# Designing a nanobody against CopC

The nanobody studied here covers a stretch of β-strand surface on the copper resistance protein CopC from Hyphomicrobium. An aromatic ring and small side chains lie near the middle of this patch, with lysines, glutamines and an arginine around them.

Target sequence: MFRNKAHLIATALVLAASSPALAHEEAKGSHGGHVMEASGHHIEFVPSPTEVTFYLSDEAGKPIPSKDAKAKAFVQDGGKTTPLALTPADPDKLTAKLATPLTPGSKVAVTATMPDGHNLQARYVVP

Starting nanobody: QVQLQESGGGLVQPGGSLRLSCAASGTTDPVIFMGWYRQAPGKERELVASIISDILIKYAESVEGRFTISRDNVKNTLYLQMNSLKPEDTAMYYCRDIESGSWGQGTQVTVSS

Here is the predicted structure of the unmutated complex.
């Protein structure tokens, strides 16, 4: 049986940051999702029952084209890790269709290599 | 084609430590989803630890707290630090690019008094 030890560290940080806080302390983005900062970029995670969307922007929040990014994503649910089939969607999105909704509490990792050479990575917990 | 080369195995006494390395070559992009597996004689190959980039890590319950998986993105190298080794950790250890399914050749770890 596997355990998610590294995300106990991330979970502890989230729990430490999960004091009764303003709605925006979860780093909500302009699309209502969770925003993570990575290498001077922002990646906003927006799940829905049939699709997940990642929005890419620079540190000022300006949308960044997604079509030239080399990106991968994975969902970790209990002991099972599966890839999300990311497809660029103009102008600033990476999307993956879902056969079934993501389970709340699952962990999602995204990585992207941008055309300028920056490597972006972020993790999320499915709400 | 990703090529994987393990090193760092050897003979060690119980309670000892070893650090395994796995160098990935044949690609300029980081190998994102990697793991260490092991196979003892007469047993099935089992996952020991896996890592997605450096942000999602999992361990087999039998090694939790004793082994640490990590990676060096500059060297494109995966590591397994093995502490508090036990005789039951004796196995051939394999590096794997889990996304592509590629395996390394393996490195032997033997824990014996």
């Amino acid at each position: 049986m596997f355990r998610n030890k590294a995300h106990l560290i991330a979970t502890a940080l989230v729990l430490a940051a999960s004091s009764p806080a303003l709605a925006h302390e979860e780093a909500k983005g302009s699309h209502g999702g969770h925003v993570m900062e990575a290498s001077g970029h922002h990646i906003e995670f927006v799940p829905s029952p049939t699709e997940v969307t990642f929005y890419l922007s620079d540190e000022a929040g300006k949308p960044i084209p997604s079509k030239d990014a080399k990106a991968k994503a994975f969902v970790q649910d209990g002991g099972k890790t599966t890839p999300l089939a990311l497809t660029p969607a103009d102008p600033d999105k990476l999307t993956a269709k879902l056969a079934t909704p993501l389970t709340p509490g699952s962990k999602v990792a995204v990585t992207a290599t941008m055309p300028d050479g920056h490597n972006l990575q972020a993790r999320y917990v499915v709400p | 084609q990703v090529q994987l080369q393990e090193s760092g195995g050897g003979l060690v006494q119980p309670g000892g430590s070893l650090r395994l390395s796995c160098a990935a070559s044949g690609t300029t992009d980081p190998v994102i989803f990697m793991g260490w597996y092991r196979q003892a004689p007469g047993k099935e190959r089992e996952l020991v630890a896996s890592i997605i980039s450096d942000i999602l890590i999992k361990y087999a319950e039998s090694v939790e707290g004793r082994f640490t998986i990590s990676r060096d993105n500059v060297k494109n190298t995966l590591y397994l630090q093995m502490n508090s080794l036990k005789p039951e950790d004796t196995a051939m250890y394999y590096c794997r690019d889990i996304e592509s399914g590629s395996w390394g050749q393996g490195t032997q770890v033997t824990v014996s008094s």

All structures and binding outcomes here come from computer prediction, not from experiment. Residues are numbered sequentially along each chain, without an antibody numbering scheme.

In the starting model, the binder's I32 and F33 (CDR1) and I52 (CDR2) gather around target F74, with I32 also touching K72 and F33 touching T81. Further along CDR2, S53 hydrogen-bonds to target Q121, while I55 and L56 cover target A109 and its neighbours. From CDR3, E99 forms a salt bridge with target K72. This design is the first lead, and each round edits the current lead.

## Round 1: L56I/I57G

The CDR2 pair L56I/I57G underperforms the starting design in silico. L56 rests against target Q76, K107 and A109, while I57 has no consistent partner; the variant cannot be placed reliably. Branching nearer the backbone at 56 or added flexibility at 57 could be responsible, but the two cannot be separated. Neither edit is kept.

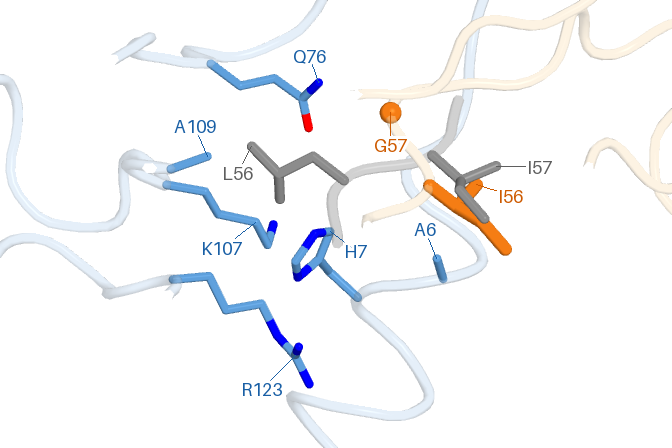
L56I/I57G laid onto the earlier pose near target Q76, K107 and A109, with old side chains gray, new ones orange and target residues blue. Here and below, any dashes link polar atoms that lie close in one sampled model; only those that persist from model to model count as bonds in the text.

## Round 2: L56M/K58Q

L56M/K58Q, also in CDR2, is predicted to strengthen binding. M56 retains the leucine's three partners and also reaches target F74 and R123. K58 only grazed target Q76 and G79, whereas Q58 lies against G79 and hydrogen-bonds to its backbone and to T81. A flexible methionine and a neutral amide plausibly suit this uneven, lysine-bordered surface, though neither can be credited alone. The double variant becomes the current lead.

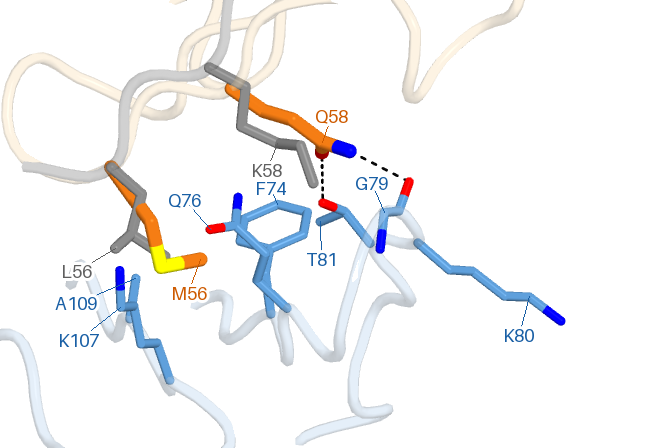
L56M/K58Q with target F74, Q76, G79, T81, K107 and A109.

## Round 3: P30M

With P30M in CDR1, the design underperforms the current lead in silico. Proline brushes target K72, and methionine finds no lasting contact. The loop may lose proline's rigidity for nothing in return, so P30 stays.

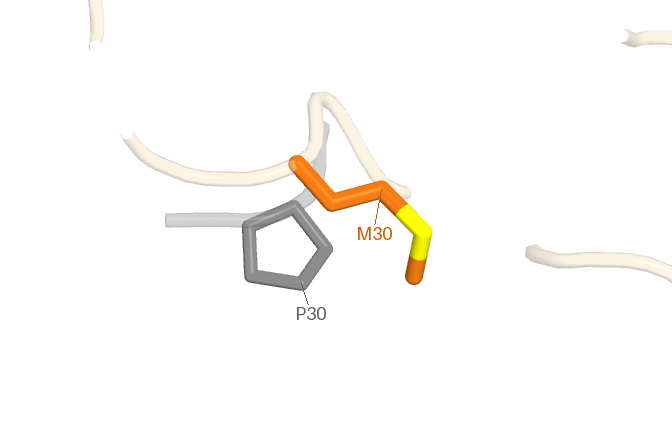
P30M, with no target residue close enough to be drawn.

## Round 4: F33K

F33K is predicted to weaken binding greatly. The CDR1 phenylalanine lies against target F74 and T81, and with lysine no dependable complex emerges. A positive charge is probably unwelcome beside an aromatic ring on a surface already rich in lysine. The edit is dropped.

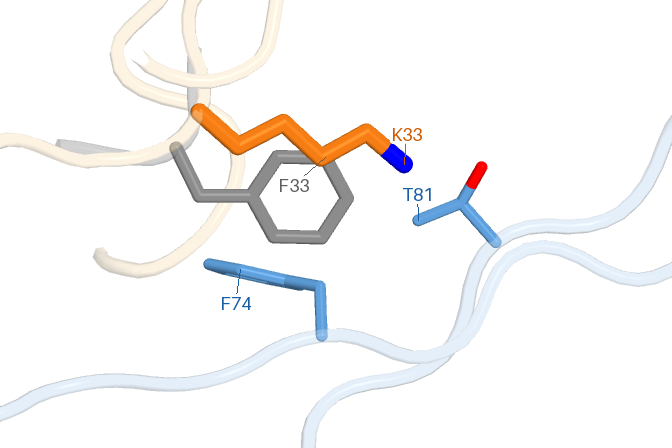
F33K beside target F74 and T81.

## Round 5: I52W

I52W in CDR2 underperforms by a wide margin in silico. Isoleucine meets target F74 in the middle of the interface, while the tryptophan variant has no well-defined pose. The indole may be too bulky for this space, and I52 remains.

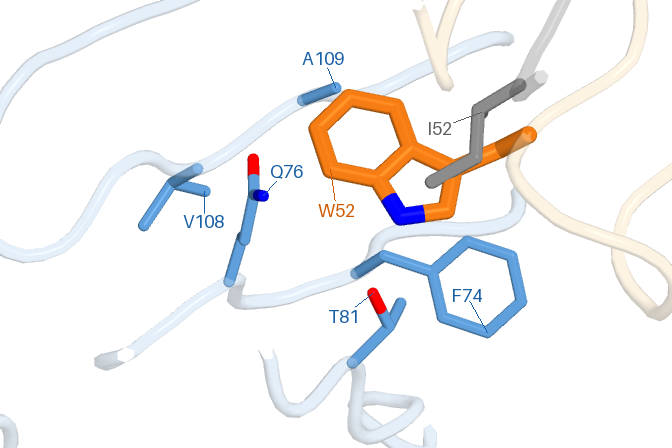
I52W among target F74, Q76, T81 and A109.

## Round 6: M56W

A large weakening of binding is predicted for M56W. Methionine fits among target F74, Q76, K107, A109 and R123, but the model cannot settle on a complex with tryptophan. A rigid double ring presumably cannot follow the same contours. The current lead keeps M56.

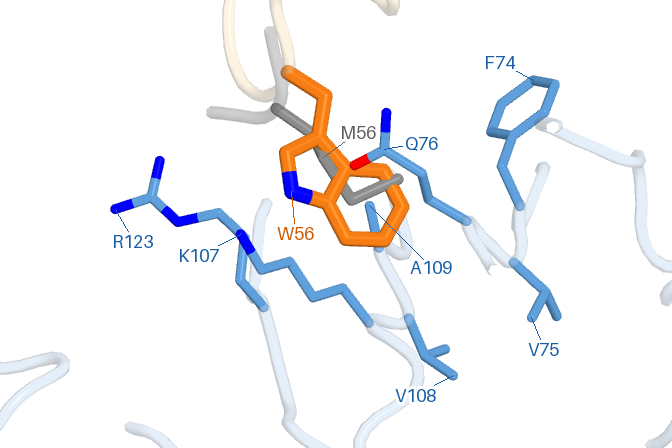
M56W among target F74, Q76, K107, A109 and R123.

## Round 7: I32Y

The CDR1 edit I32Y strongly underperforms in silico. I32 sits against target K72 and F74; with tyrosine, the binder's placement becomes uncertain. The longer, flat side chain may fit poorly between them, and it is not adopted.

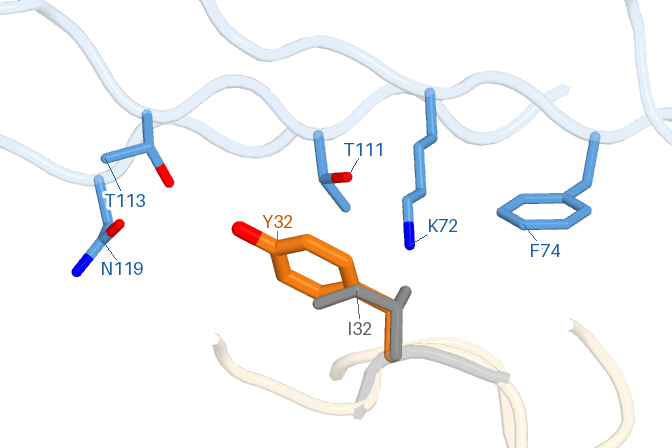
I32Y laid onto the earlier pose near target K72, F74, T111 and T113.

## Round 8: I52M

I52M is predicted to weaken binding sharply. Isoleucine's contact with target F74 gives way to an unreliable pose. Methionine is hydrophobic and much slimmer than tryptophan, so excess bulk is unlikely to be the whole explanation at this position. The current lead stands.

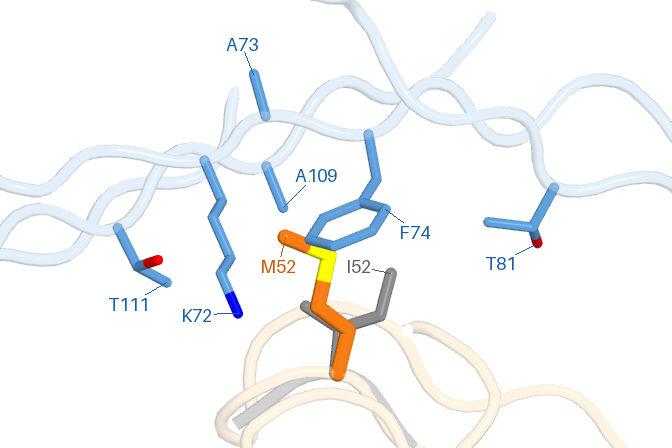
I52M laid onto the earlier pose near target F74, T81 and A109.

## Round 9: F33N

F33N leaves predicted binding about unchanged. Asparagine still touches target F74 but no longer T81, and the binder shifts. Its L47 now meets target K80, S50 hydrogen-bonds to T81, and I52 also reaches T81. In exchange, the binder loses D29's salt bridge to K70, I32's contact with K72 and D54's hydrogen bond to Q121.

These changes appear to cancel, suggesting that position 33 can tolerate a small neutral residue through rearrangement. With no net gain, F33 is retained.

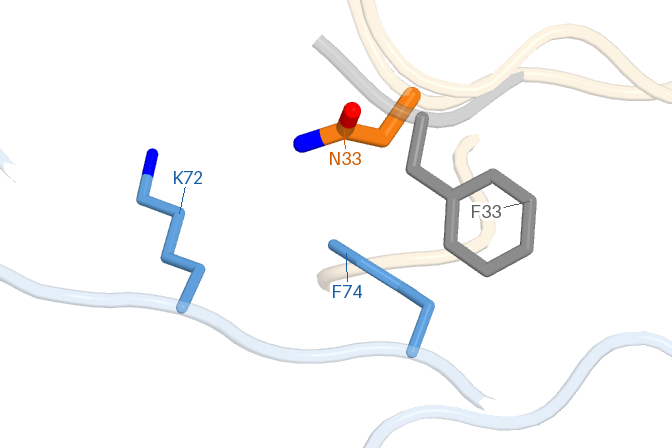
F33N near target K72 and F74, with the old binder laid onto the new pose.

## Round 10: Q58T

Q58T heavily underperforms the current lead in silico. Glutamine hydrogen-bonds to the backbone of target G79 and to T81, whereas threonine yields no trustworthy pose. Although also polar, threonine is probably too short to bridge both partners. Q58 stays.

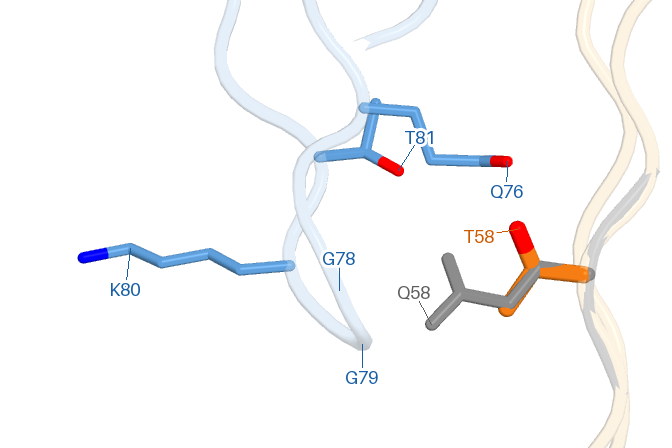
Q58T laid onto the earlier pose near target Q76, G79 and T81.

## Round 11: I52L

For I52L, the prediction is much weaker binding. Leucine has the same volume as the isoleucine touching target F74, yet the complex again becomes poorly defined. Together with tryptophan and methionine, this suggests that isoleucine's β-branched shape matters, either for the contact or for supporting CDR2. The edit is discarded.

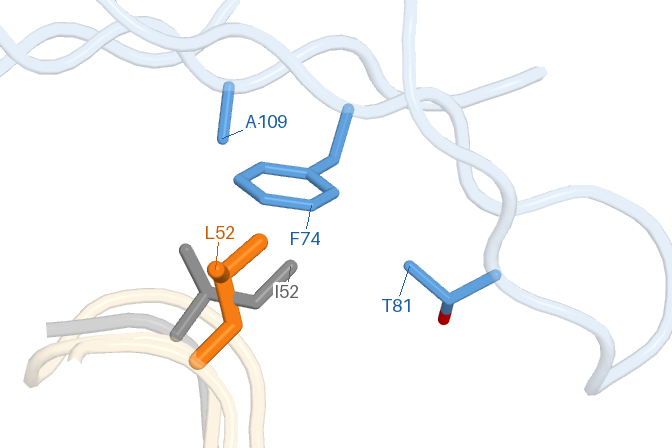
I52L beside target F74, T81 and A109.

## Round 12: P30Y

P30Y is predicted to weaken binding. Like methionine, tyrosine gives up proline's light touch on target K72 and gains no stable partner. Both results fit a role for proline in shaping CDR1, and it is kept.

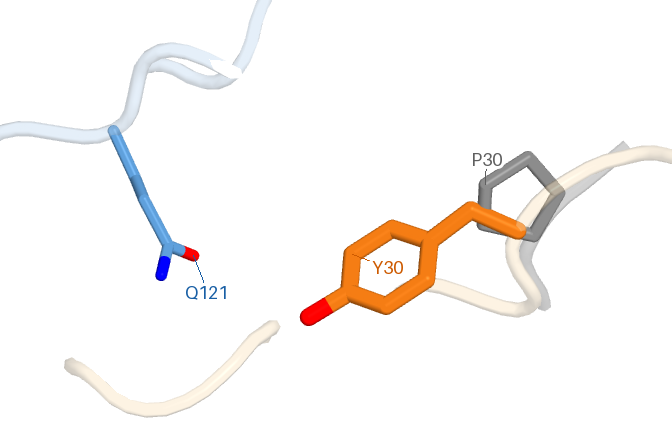
P30Y with target Q121.

## Round 13: F33W

F33W outperforms the current lead by a wide margin in silico. Tryptophan preserves the contacts with target F74 and T81 and extends to P83, although binder Q58 no longer rests against G79. Proline rings are good partners for aromatic faces, so the broader nonpolar contact likely explains the gain. W33 joins the current lead.

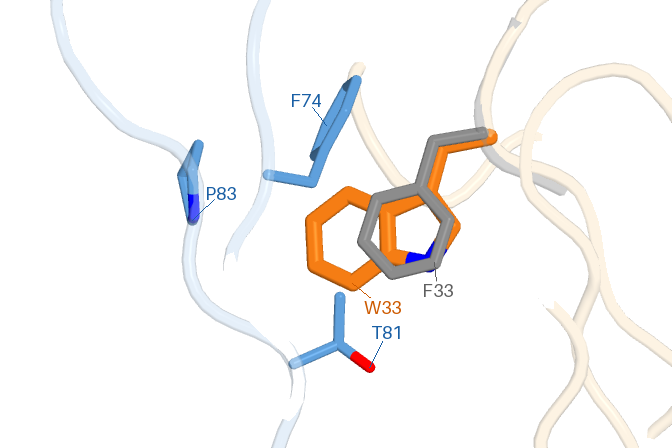
F33W against target F74, T81 and P83.

## Round 14: I57S

Stronger binding is predicted for I57S in CDR2. Both residues hydrogen-bond to target Q76 through the binder's backbone, so the local contact does not explain the result. The pose shifts, bringing binder I52 against target T81 and renewing M56's contact with R123. The smaller side chain may help indirectly by letting the loop settle. S57 is carried forward.

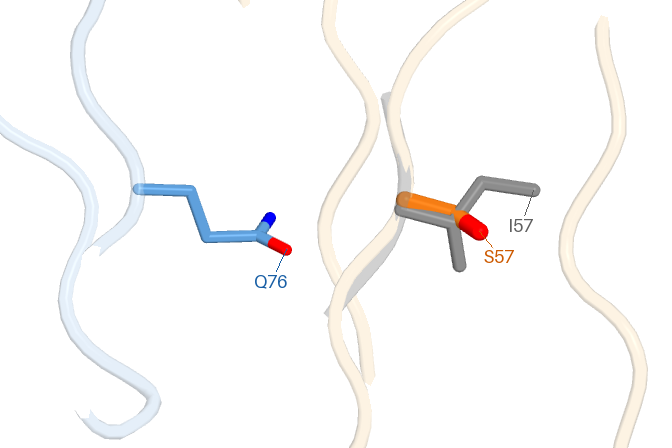
I57S beside target Q76.

## Round 15: I55V

The CDR2 edit I55V underperforms in silico. Isoleucine touches target A109, Q121 and A122 and makes a backbone hydrogen bond to R123; valine keeps only Q121. Binder D54 also loses its hydrogen bond to Q121, while I32 gains contact with T111. One extra carbon seems to help seat this part of the loop, so I55 remains.

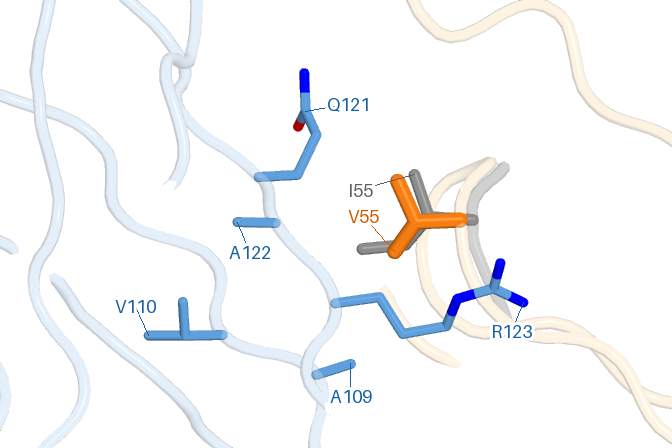
I55V near target A109, Q121, A122 and R123.

## Round 16: I32L

I32L is predicted to weaken binding. Leucine retains target K72 but loses F74, and the binder's D29 salt bridge to K70 and I52 contact with T81 also disappear. As with tyrosine, a different shape appears to disturb the fit around F74. The edit is not kept.

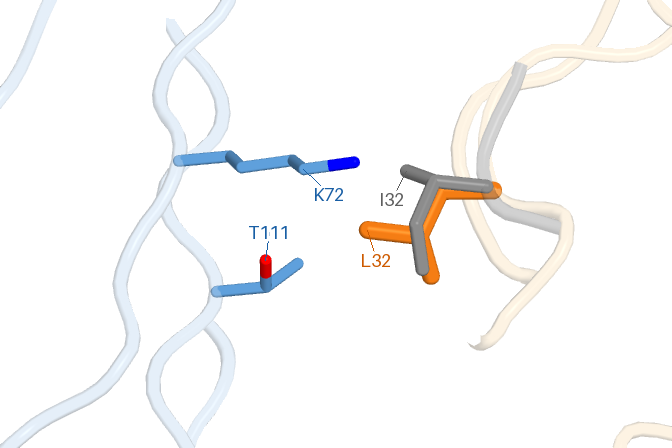
I32L near target K72 and T111, with the old binder laid onto the new pose.

## The resulting design

The best design is the lead from round 14, carrying F33W/L56M/I57S/K58Q. It far outperforms the starting nanobody in silico, and its interface is predicted with confidence.

Final sequence: QVQLQESGGGLVQPGGSLRLSCAASGTTDPVIWMGWYRQAPGKERELVASIISDIMSQYAESVEGRFTISRDNVKNTLYLQMNSLKPEDTAMYYCRDIESGSWGQGTQVTVSS

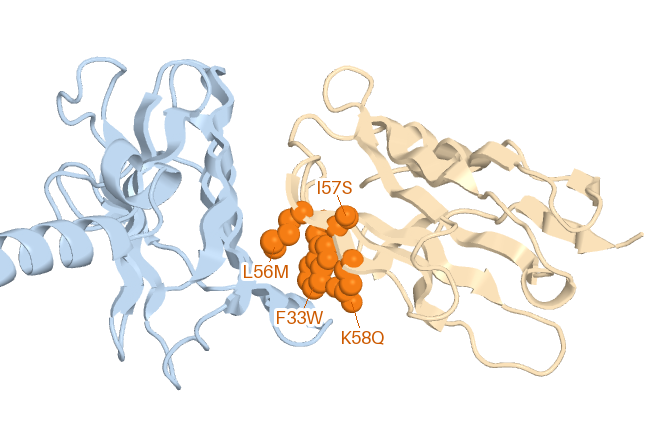
The whole final complex, with the target pale blue, the binder pale orange and side chains that differ from the start as orange spheres.

## What this target wants from a binder

The predictions favor a closely fitted hydrophobic cluster around target F74. It consists of binder isoleucines at 32 and 52, a tryptophan at 33 that also covers target T81 and P83, and a flexible methionine at 56 reaching toward K107, A109 and R123. Beside it, binder I55 spans target A109, Q121 and A122.

Polar contacts frame this cluster in the model. Binder Q58 has the length to bond with target G79 and T81, while S53 and D54 engage Q121. The acidic D29 and E99 pair with target K70 and K72, respectively, though these and the Q121 bonds were never edited directly. Proline is favored at binder position 30, and serine over isoleucine at 57.

The predictions argue against large aromatics at 32, 52 and 56, lysine at 33, and shorter side chains at 55 and 58. Even swapping isoleucine for leucine at 32 or 52 is disfavored, so shape appears to matter as much as hydrophobicity. Among the ring substitutions tried, only the one at 33, where tryptophan reaches target P83, is predicted to strengthen binding.